The starting design was a 67-residue minibinder with four helices, resting against a loop of its target, a DOMON-like domain-containing protein.

Target sequence: MNLLQPFVRTPLTEQFKISSDLQRVSSEKIEITFQFSGPLHKIQWPDPLIIESRQDELWKTTCLEAFLGAGSEPKDSYIEINCSPNGNWNAYSFSSYREGMTPSAHITVRLKEKSIQDQNAVFKIELHSTQAIATACIGLTAVTEFTDGEKAYWALRHPKSTADFHDKNGWKT

Starting binder sequence: SADHTRAELKRIGREMLAQGMSYREAALRAAAEAIRSPEQAERLEEVRETMSDEDLRRRLERFLNSR

Folding the sequences together gives this model.
């Protein structure tokens, strides 16, 4: 498990720890775990759904994310996945740093497990692809919307003076 | 169908169950009333073909018990 860092440390973000890990199950299947500790009632959790679906702009509310690629240079292509705590999801292909964004035709994302308790939450996300998934370089990130309307941006590292999850200098190799 | 609020969808779901509708059918009808996009409609059709009665029951119960 890797501890995620908030982009801005505040009295609110200090009350939480968020950790994440990526485990390859096979060339076409990956499991990502997010673990939260702290006063979870202060996080705005997206409403439960009867049926989840693919949806754009999930990052506007509390959202779990991962970035996957074979290389760490700005020219290298990569995948971004998003998973809402309510199970809505998306996956995007980028041809290079923030360029060529298109929905991925090969990747699906499923919220496999979810547990939210007073002080702890666990989310297990399954990625399945019809093609082999490169994980030589990975970003693990989260957006938290709090009940007071504030947002925090969590990542392995924050290499810039702005929150930028796509910056591969913040990823792990 | 007309747009429904979460409260209206819960009321509809509870009423269907109270009238003896199965959990599967109540879940599918409530989900149909919640559709807002072609992607959601396509997903519902897939669910009709592939999702078990127990999974649909659990999802409906979770929804009815949510805020």
């Amino acid at each position: 498990m890797n501890l995620l860092q908030p982009f801005v440390r505040t009295p609110l973000t200090e009350q939480f720890k968020i950790s994440s890990d990526l485990q390859r199950v096979s060339s076409e299947k990956i499991e990502i775990t997010f673990q939260f500790s702290g006063p979870l009632h202060k996080i705005q959790w997206p409403d439960p759904l009867i049926i989840e679906s693919r949806q754009d702009e999930l990052w506007k509310t509390t959202c779990l994310e991962a970035f996957l690629g074979a290389g760490s240079e700005p020219k290298d292509s990569y995948i971004e996945i998003n998973c809402s705590p309510n199970g809505n999801w998306n996956a995007y292909s980028f041809s290079s740093y923030r360029e060529g964004m298109t929905p991925s035709a090969h990747i699906t994302v499923r919220l496999k497990e979810k547990s939210i308790q007073d002080q702890n939450a666990v989310f297990k996300i399954e990625l399945h692809s019809t093609q082999a998934i490169a994980t030589a370089c990975i970003g693990l990130t989260a957006v938290t919307e709090f009940t007071d309307g504030e947002k925090a941006y969590w990542a392995l590292r924050h290499p810039k003076s702005t929150a930028d999850f796509h910056d591969k200098n913040g990823w792990k190799t | 169908s007309a747009d429904h609020t979460r409260a209206e969808l819960k009321r509809i779901g509870r009423e269907m169950l109270a009238q003896g509708m199965s959990y599967r059918e109540a879940a599918l009808r409530a989900a149909a009333e919640a559709i807002r996009s072609p992607e959601q409609a396509e997903r519902l059709e897939e669910v009709r073909e592939t999702m078990s009665d127990e999974d649909l029951r659990r999802r409906l119960e979770r929804f009815l018990n949510s805020r």

Every structure and change in binding described here was computed rather than measured.

The binder's A31, R59 and F63 gathered around the target's I50, while its R43 and V47 lay against the target's I51. Binder R43 and R59 both formed salt bridges with target E52, and binder Q40 touched target S53. Toward the loop's other end, binder R6 paired with target D47, and binder R62 and S66 met target P48.

The first design combined A to L at position 30, L to Y at position 60 and F to R at position 63. The binder's F63 had rested on target I50, which the other two only grazed. Together, the edits pushed predicted binding sharply downward, and no reliable pose emerged. Placing a charge against an isoleucine was a plausible cause, though the two bulkier side chains could also have crowded the fold.

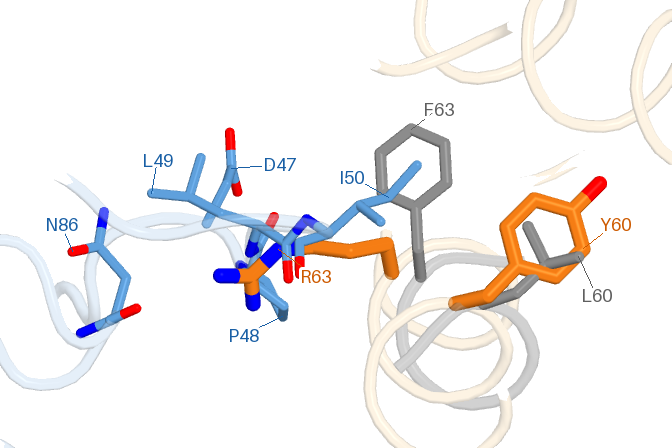
F to R at position 63 and L to Y at position 60, overlaid on the earlier pose near target D47, P48, L49, I50 and N86, with old side chains gray, new ones orange and target residues blue. In every panel, a dashed line is a polar contact in that particular model; some don't hold up in repeat predictions, and the text doesn't count them.

The next design, again built from the start, changed R to Q at position 57, a helix 4 site with no lasting target contact. Following this edit, the complex showed impaired predicted binding. The binder could not be placed with confidence, and the contacts offered no explanation.

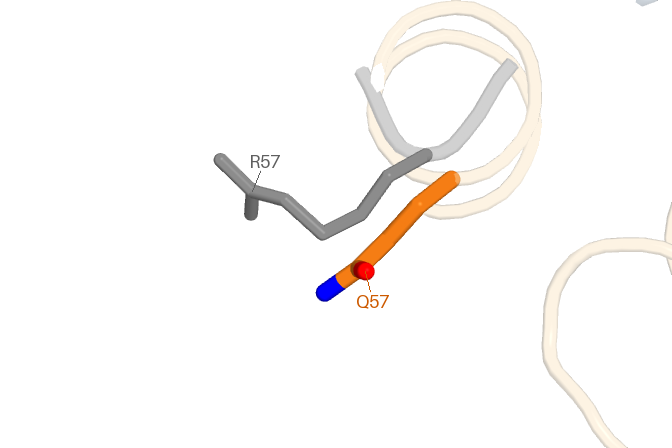
R to Q at position 57, with no target residue close enough to draw.

Further along helix 4 came R to A at position 62. The arginine had leaned on target P48 and hydrogen-bonded to the backbone of target L49. The edit was predicted to make a much tighter binder, and this became the best design so far. Alanine still touched P48, while binder A30 gained packing on target I50 and the salt bridge from binder R6 to target D47 disappeared. A small side chain may have let the binder settle more favorably, outweighing the lost polar contacts.

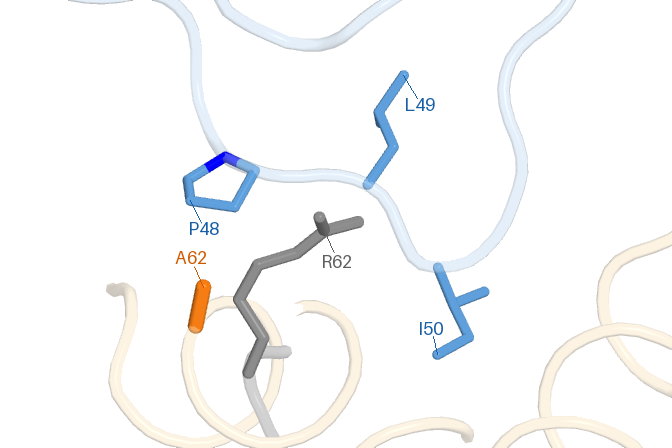
R to A at position 62, beside target P48, L49 and I50.

With A62 carried forward, E to A at position 42 altered a helix 3 residue that made no steady contact with the target. The edit was estimated to diminish binding. Alanine made none either, but binder A30 and L60 lost their packing on target I50, and binder F63 left target L49, suggesting an indirect effect on how the helices sat.

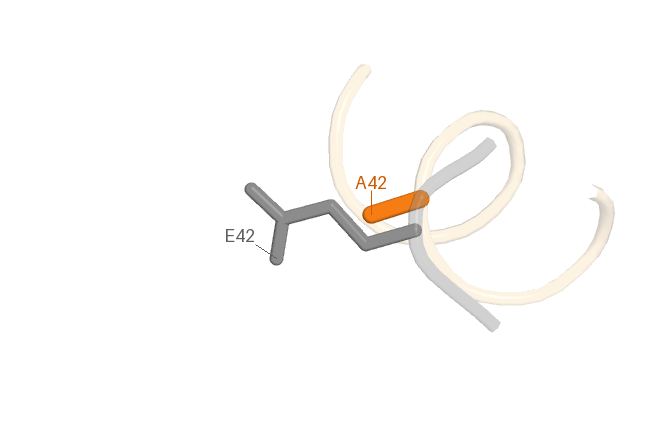
E to A at position 42, with no target residue within drawing range.

Another design changed F to Y at position 63, where the ring had lain against target L49 and I50. The predicted verdict was much weaker binding than in the best design so far. Tyrosine kept only I50, from which binder A30 and L60 withdrew. Its hydroxyl probably suited this nonpolar patch poorly, since burying a polar group without a partner is costly.

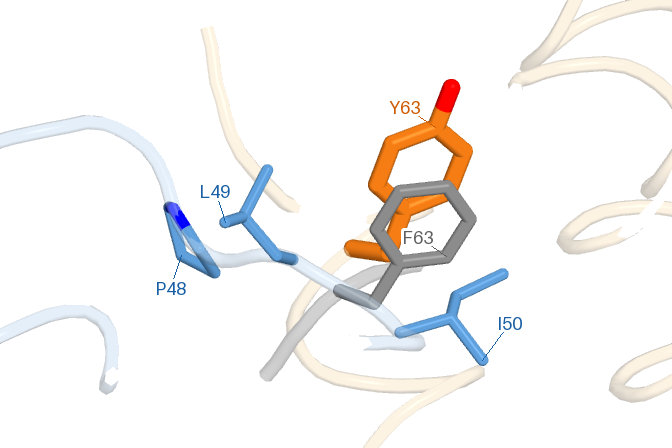
F to Y at position 63, beside target P48, L49 and I50.

Next came S to D at position 22, E to D at position 46 and R to I at position 59. Binder S22 had no regular contact, and binder E46 had a salt bridge with target R110. Binder R59 had packed against target I50, hydrogen-bonded to its backbone and paired with target E52. Carrying these edits, the binder was greatly impaired in predicted binding. It had no dependable pose. Isoleucine cannot supply arginine's polar interactions, and aspartate has less reach than glutamate, but their effects were not separated.

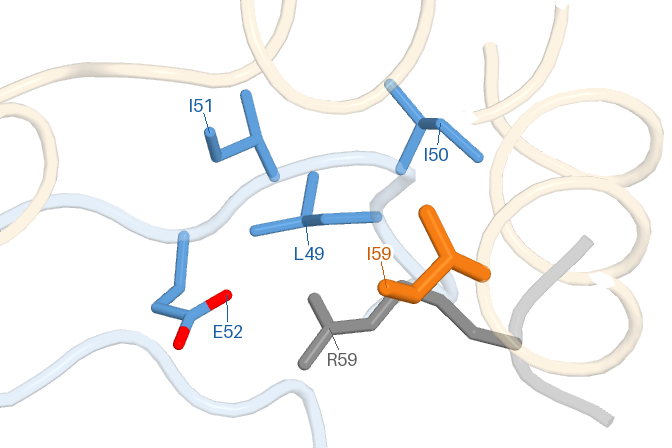
R to I at position 59, overlaid on the earlier pose near target L49, I50, I51 and E52.

The edit I to W at position 35 enlarged a binder loop residue that had just brushed target I51. It drove computed binding steeply downward. Tryptophan did pack against I51, but binder A30, Q40 and R43 lost packing on target I50, S53 and E52, respectively. The large ring seemed to gain its contact by displacing others.

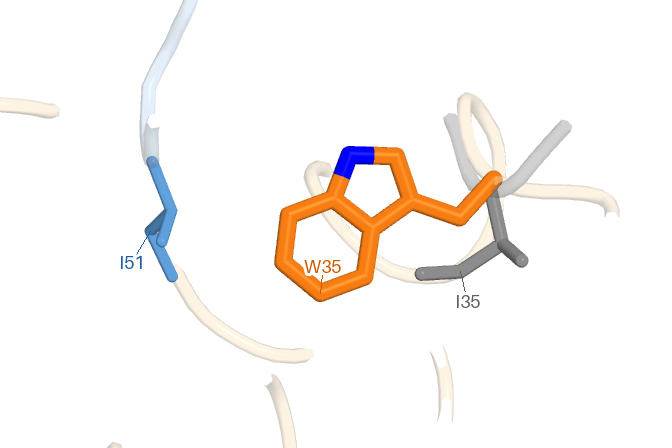
I to W at position 35 near target I51, with the old binder overlaid on the new pose.

In helix 2, A to I at position 31 replaced an alanine that by then rested on target I51. After this edit, the modelled complex showed improved binding, and I31 joined A62 in the best design so far. The new side chain reached both target I50 and I51, although binder L60 lost its packing on I50. A larger hydrophobic group likely filled space that alanine had left open.

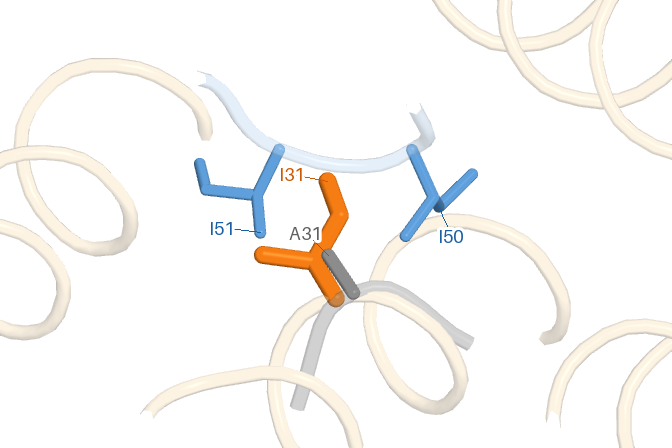
A to I at position 31, beside target I50 and I51.

The following design combined A to P at position 2, E to D at position 39 and A to R at position 62. Binder A2 had no stable contact, binder E39 had skimmed target S53, R54 and W89, and binder A62 had lightly touched target P48. The result was predicted to be a far looser binder. Neither proline nor aspartate engaged the target, arginine lay against P48, and binder Q40 lost packing on target I51 and S53. Restoring arginine reversed an earlier gain and was a reasonable suspect, though the other edits may have contributed.

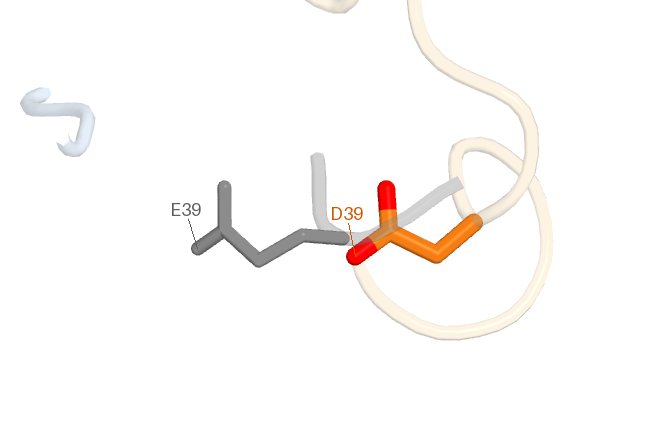
E to D at position 39, with the old binder overlaid on the new pose and no target residue near enough to draw.

Another design brought together A to V at position 30, V to I at position 47 and R to Q at position 57. Of these binder residues, only A30 had consistently touched the target, at I50. The edits were estimated to boost binding, and all three were carried forward. Valine stayed on I50, while the other two still lacked steady contacts. A fuller hydrophobic fit at position 30 was plausible but unproven. Q57 had been unfavorable alone, so its inclusion did not show that it helped.

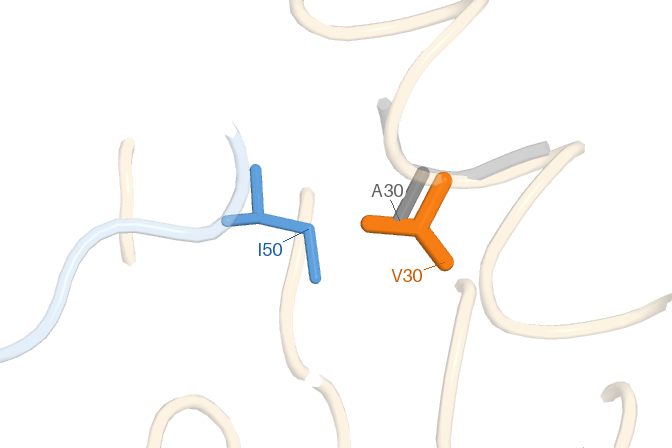
A to V at position 30, beside target I50.

Then came V to A at position 30, Q to E at position 40 and L to W at position 60. Valine had packed against target I50, which leucine only grazed. Glutamine had touched target I51 and S53 and hydrogen-bonded to the backbone of target E52. The computed call was greatly weakened binding. Tryptophan now met I50, but alanine scarcely reached it and binder R59 lost its packing there. Glutamate kept glutamine's packing without the hydrogen bond, perhaps because a carboxylate cannot donate one. Either disturbance could have mattered.

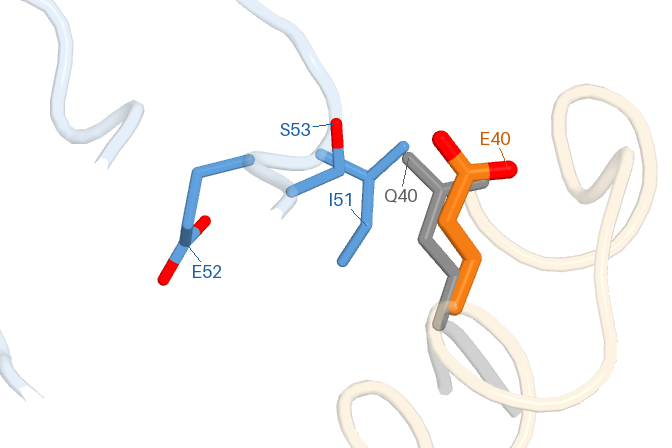
Q to E at position 40, beside target I51, E52 and S53.

The single edit Q to I at position 40 replaced that same glutamine along target I51, E52 and S53. With it, the binder's expected binding fell far below that of the best design so far. Isoleucine found no lasting contact, and binder R43 lost its salt bridge to target E52. Both replacements of the glutamine thus pointed to a role for its amide in holding helix 3 against the target backbone.

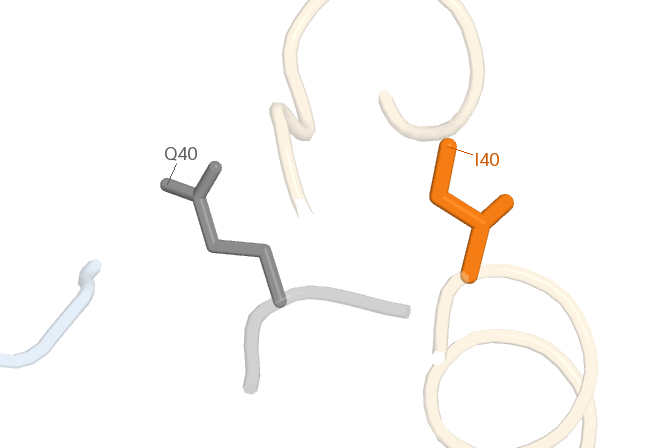
Q to I at position 40, with the old binder overlaid on the new pose and no target residue within drawing range.

Next door, E to R at position 39 reversed the charge of a residue that had only brushed target R54 and W89. This sent predicted binding sharply downward. Arginine made no steady contact, and binder Q40 lost both its packing and its hydrogen bond. Repulsion from target R54 may have pushed this part of the helix away.

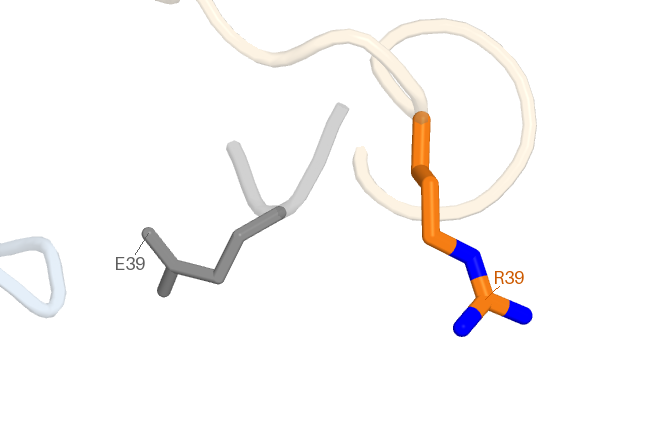
E to R at position 39, with the old binder overlaid on the new pose and no target residue close enough to draw.

One design joined A to F at position 62, F to L at position 63 and S to M at position 66. Binder A62 and S66 had rested on target P48, and binder F63 on target L49 and I50. Following these edits, the complex showed severely impaired binding in the prediction. The new phenylalanine touched P48, leucine hardly reached I50, and methionine lay against target D47. Added bulk near P48 and the loss of the ring at position 63 were both possible causes.

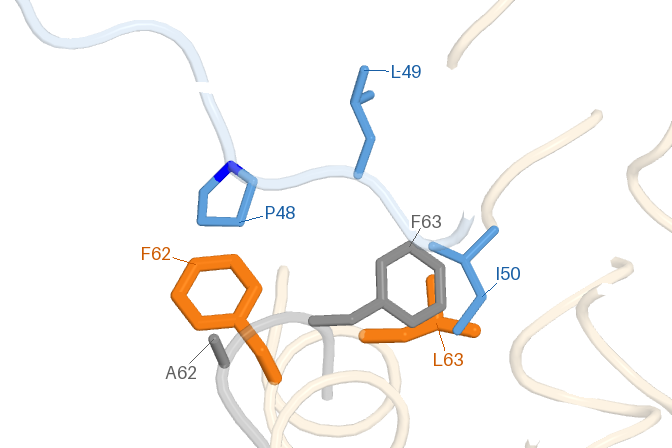
F to L at position 63 and A to F at position 62, beside target P48, L49 and I50.

The edit I to M at position 31 exchanged the side chain spanning target I50 and I51. It was predicted to leave the binder neither appreciably tighter nor looser, and isoleucine was retained. Methionine touched the same pair, suggesting that hydrophobic reach mattered more here than exact shape.

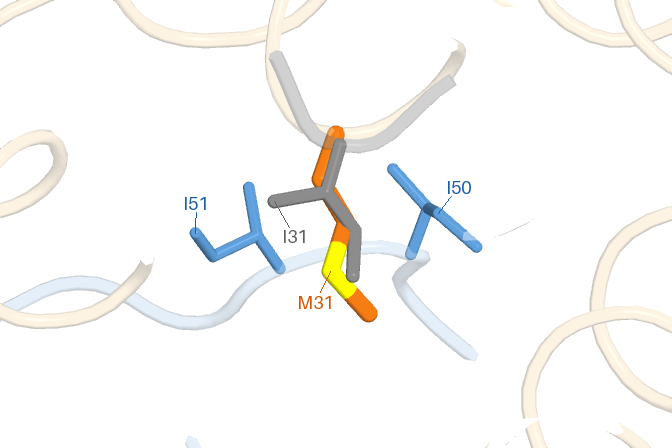
I to M at position 31, beside target I50 and I51.

In helix 3, R to V at position 43 replaced an arginine that had packed against target I51, E52 and R110. It had formed a salt bridge with E52 while sitting near the like charge of R110. The edit was estimated to diminish binding greatly. Valine touched only I51, so any relief from repulsion was apparently outweighed by the lost salt bridge and packing.

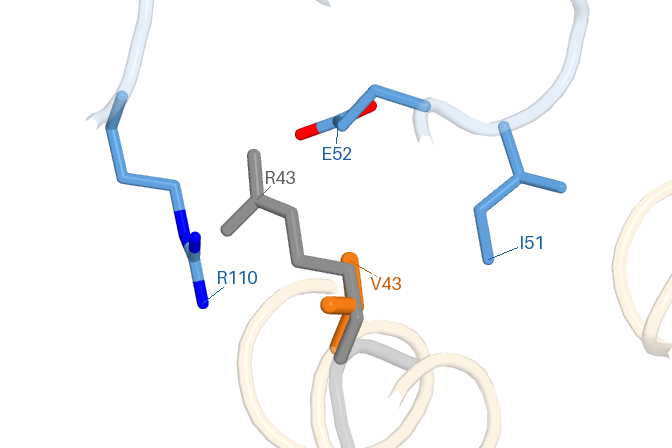
R to V at position 43, beside target I51, E52 and R110.

Near the binder's N terminus, D to N at position 3 neutralized a loop residue with no persistent target contact. Predicted binding was essentially unchanged, and the edit was not kept. Asparagine also stayed off the target, so this charge probably mattered little.

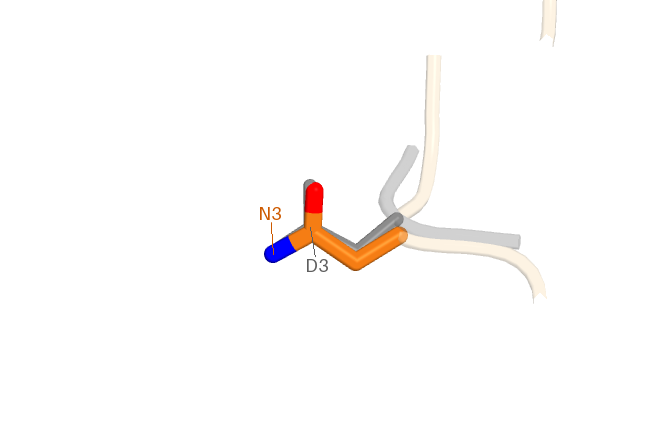
D to N at position 3, with no target residue near enough to draw.

The edit R to M at position 43 again replaced the arginine lying against target I51, E52 and R110. Carrying it, the binder was much poorer in modelled binding than the best design so far. Methionine preserved all three packing contacts but could not form the salt bridge. Taken with valine, this suggested that the position needed a positive charge for E52, which length alone could not replace.

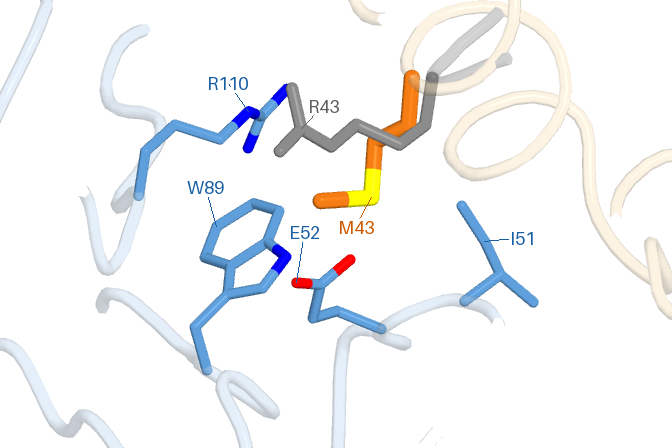
R to M at position 43, beside target I51, E52, W89 and R110.

The best design overall carried A to V at position 30, A to I at position 31, V to I at position 47, R to Q at position 57 and R to A at position 62. Its interface was modelled with confidence, and its predicted binding was far better than that of the starting design.

Final binder sequence: SADHTRAELKRIGREMLAQGMSYREAALRVIAEAIRSPEQAERLEEIRETMSDEDLQRRLEAFLNSR

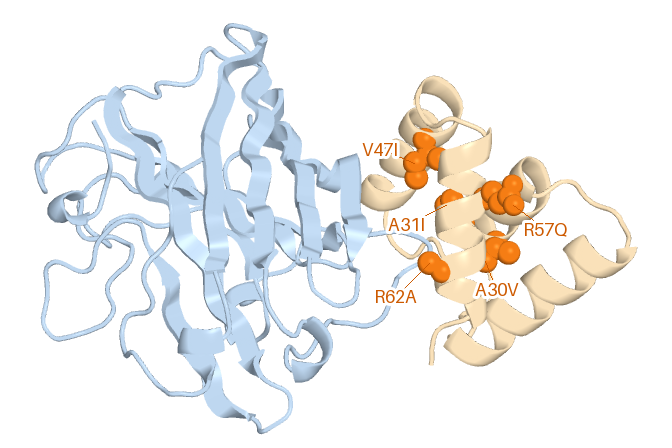
The whole final complex, with the target pale blue, the binder pale orange and side chains that differ from the start shown as orange spheres.

Against this target, the predictions favored hydrophobic packing around the loop's L49, I50 and I51. On the binder, that meant phenylalanine at position 63, isoleucine or methionine at position 31 and, less certainly, valine at position 30, with a small alanine at position 62 beside target P48. They also favored well-placed polar groups: binder Q40 for the backbone of target E52, and binder R43 for its charge. Binder R59 paired with E52 too, and binder E46 with target R110, though neither was tested alone.

The predictions disfavored polar groups at binder position 63, tryptophan at 35, a positive charge at 39, loss of the amide at 40, alanine at 42 and uncharged replacements at 43. A salt bridge from binder R6 to target D47 was no sign of progress, since it reappeared in several much poorer designs. The favored binders filled the space around the target's two isoleucines while keeping their hold on its E52.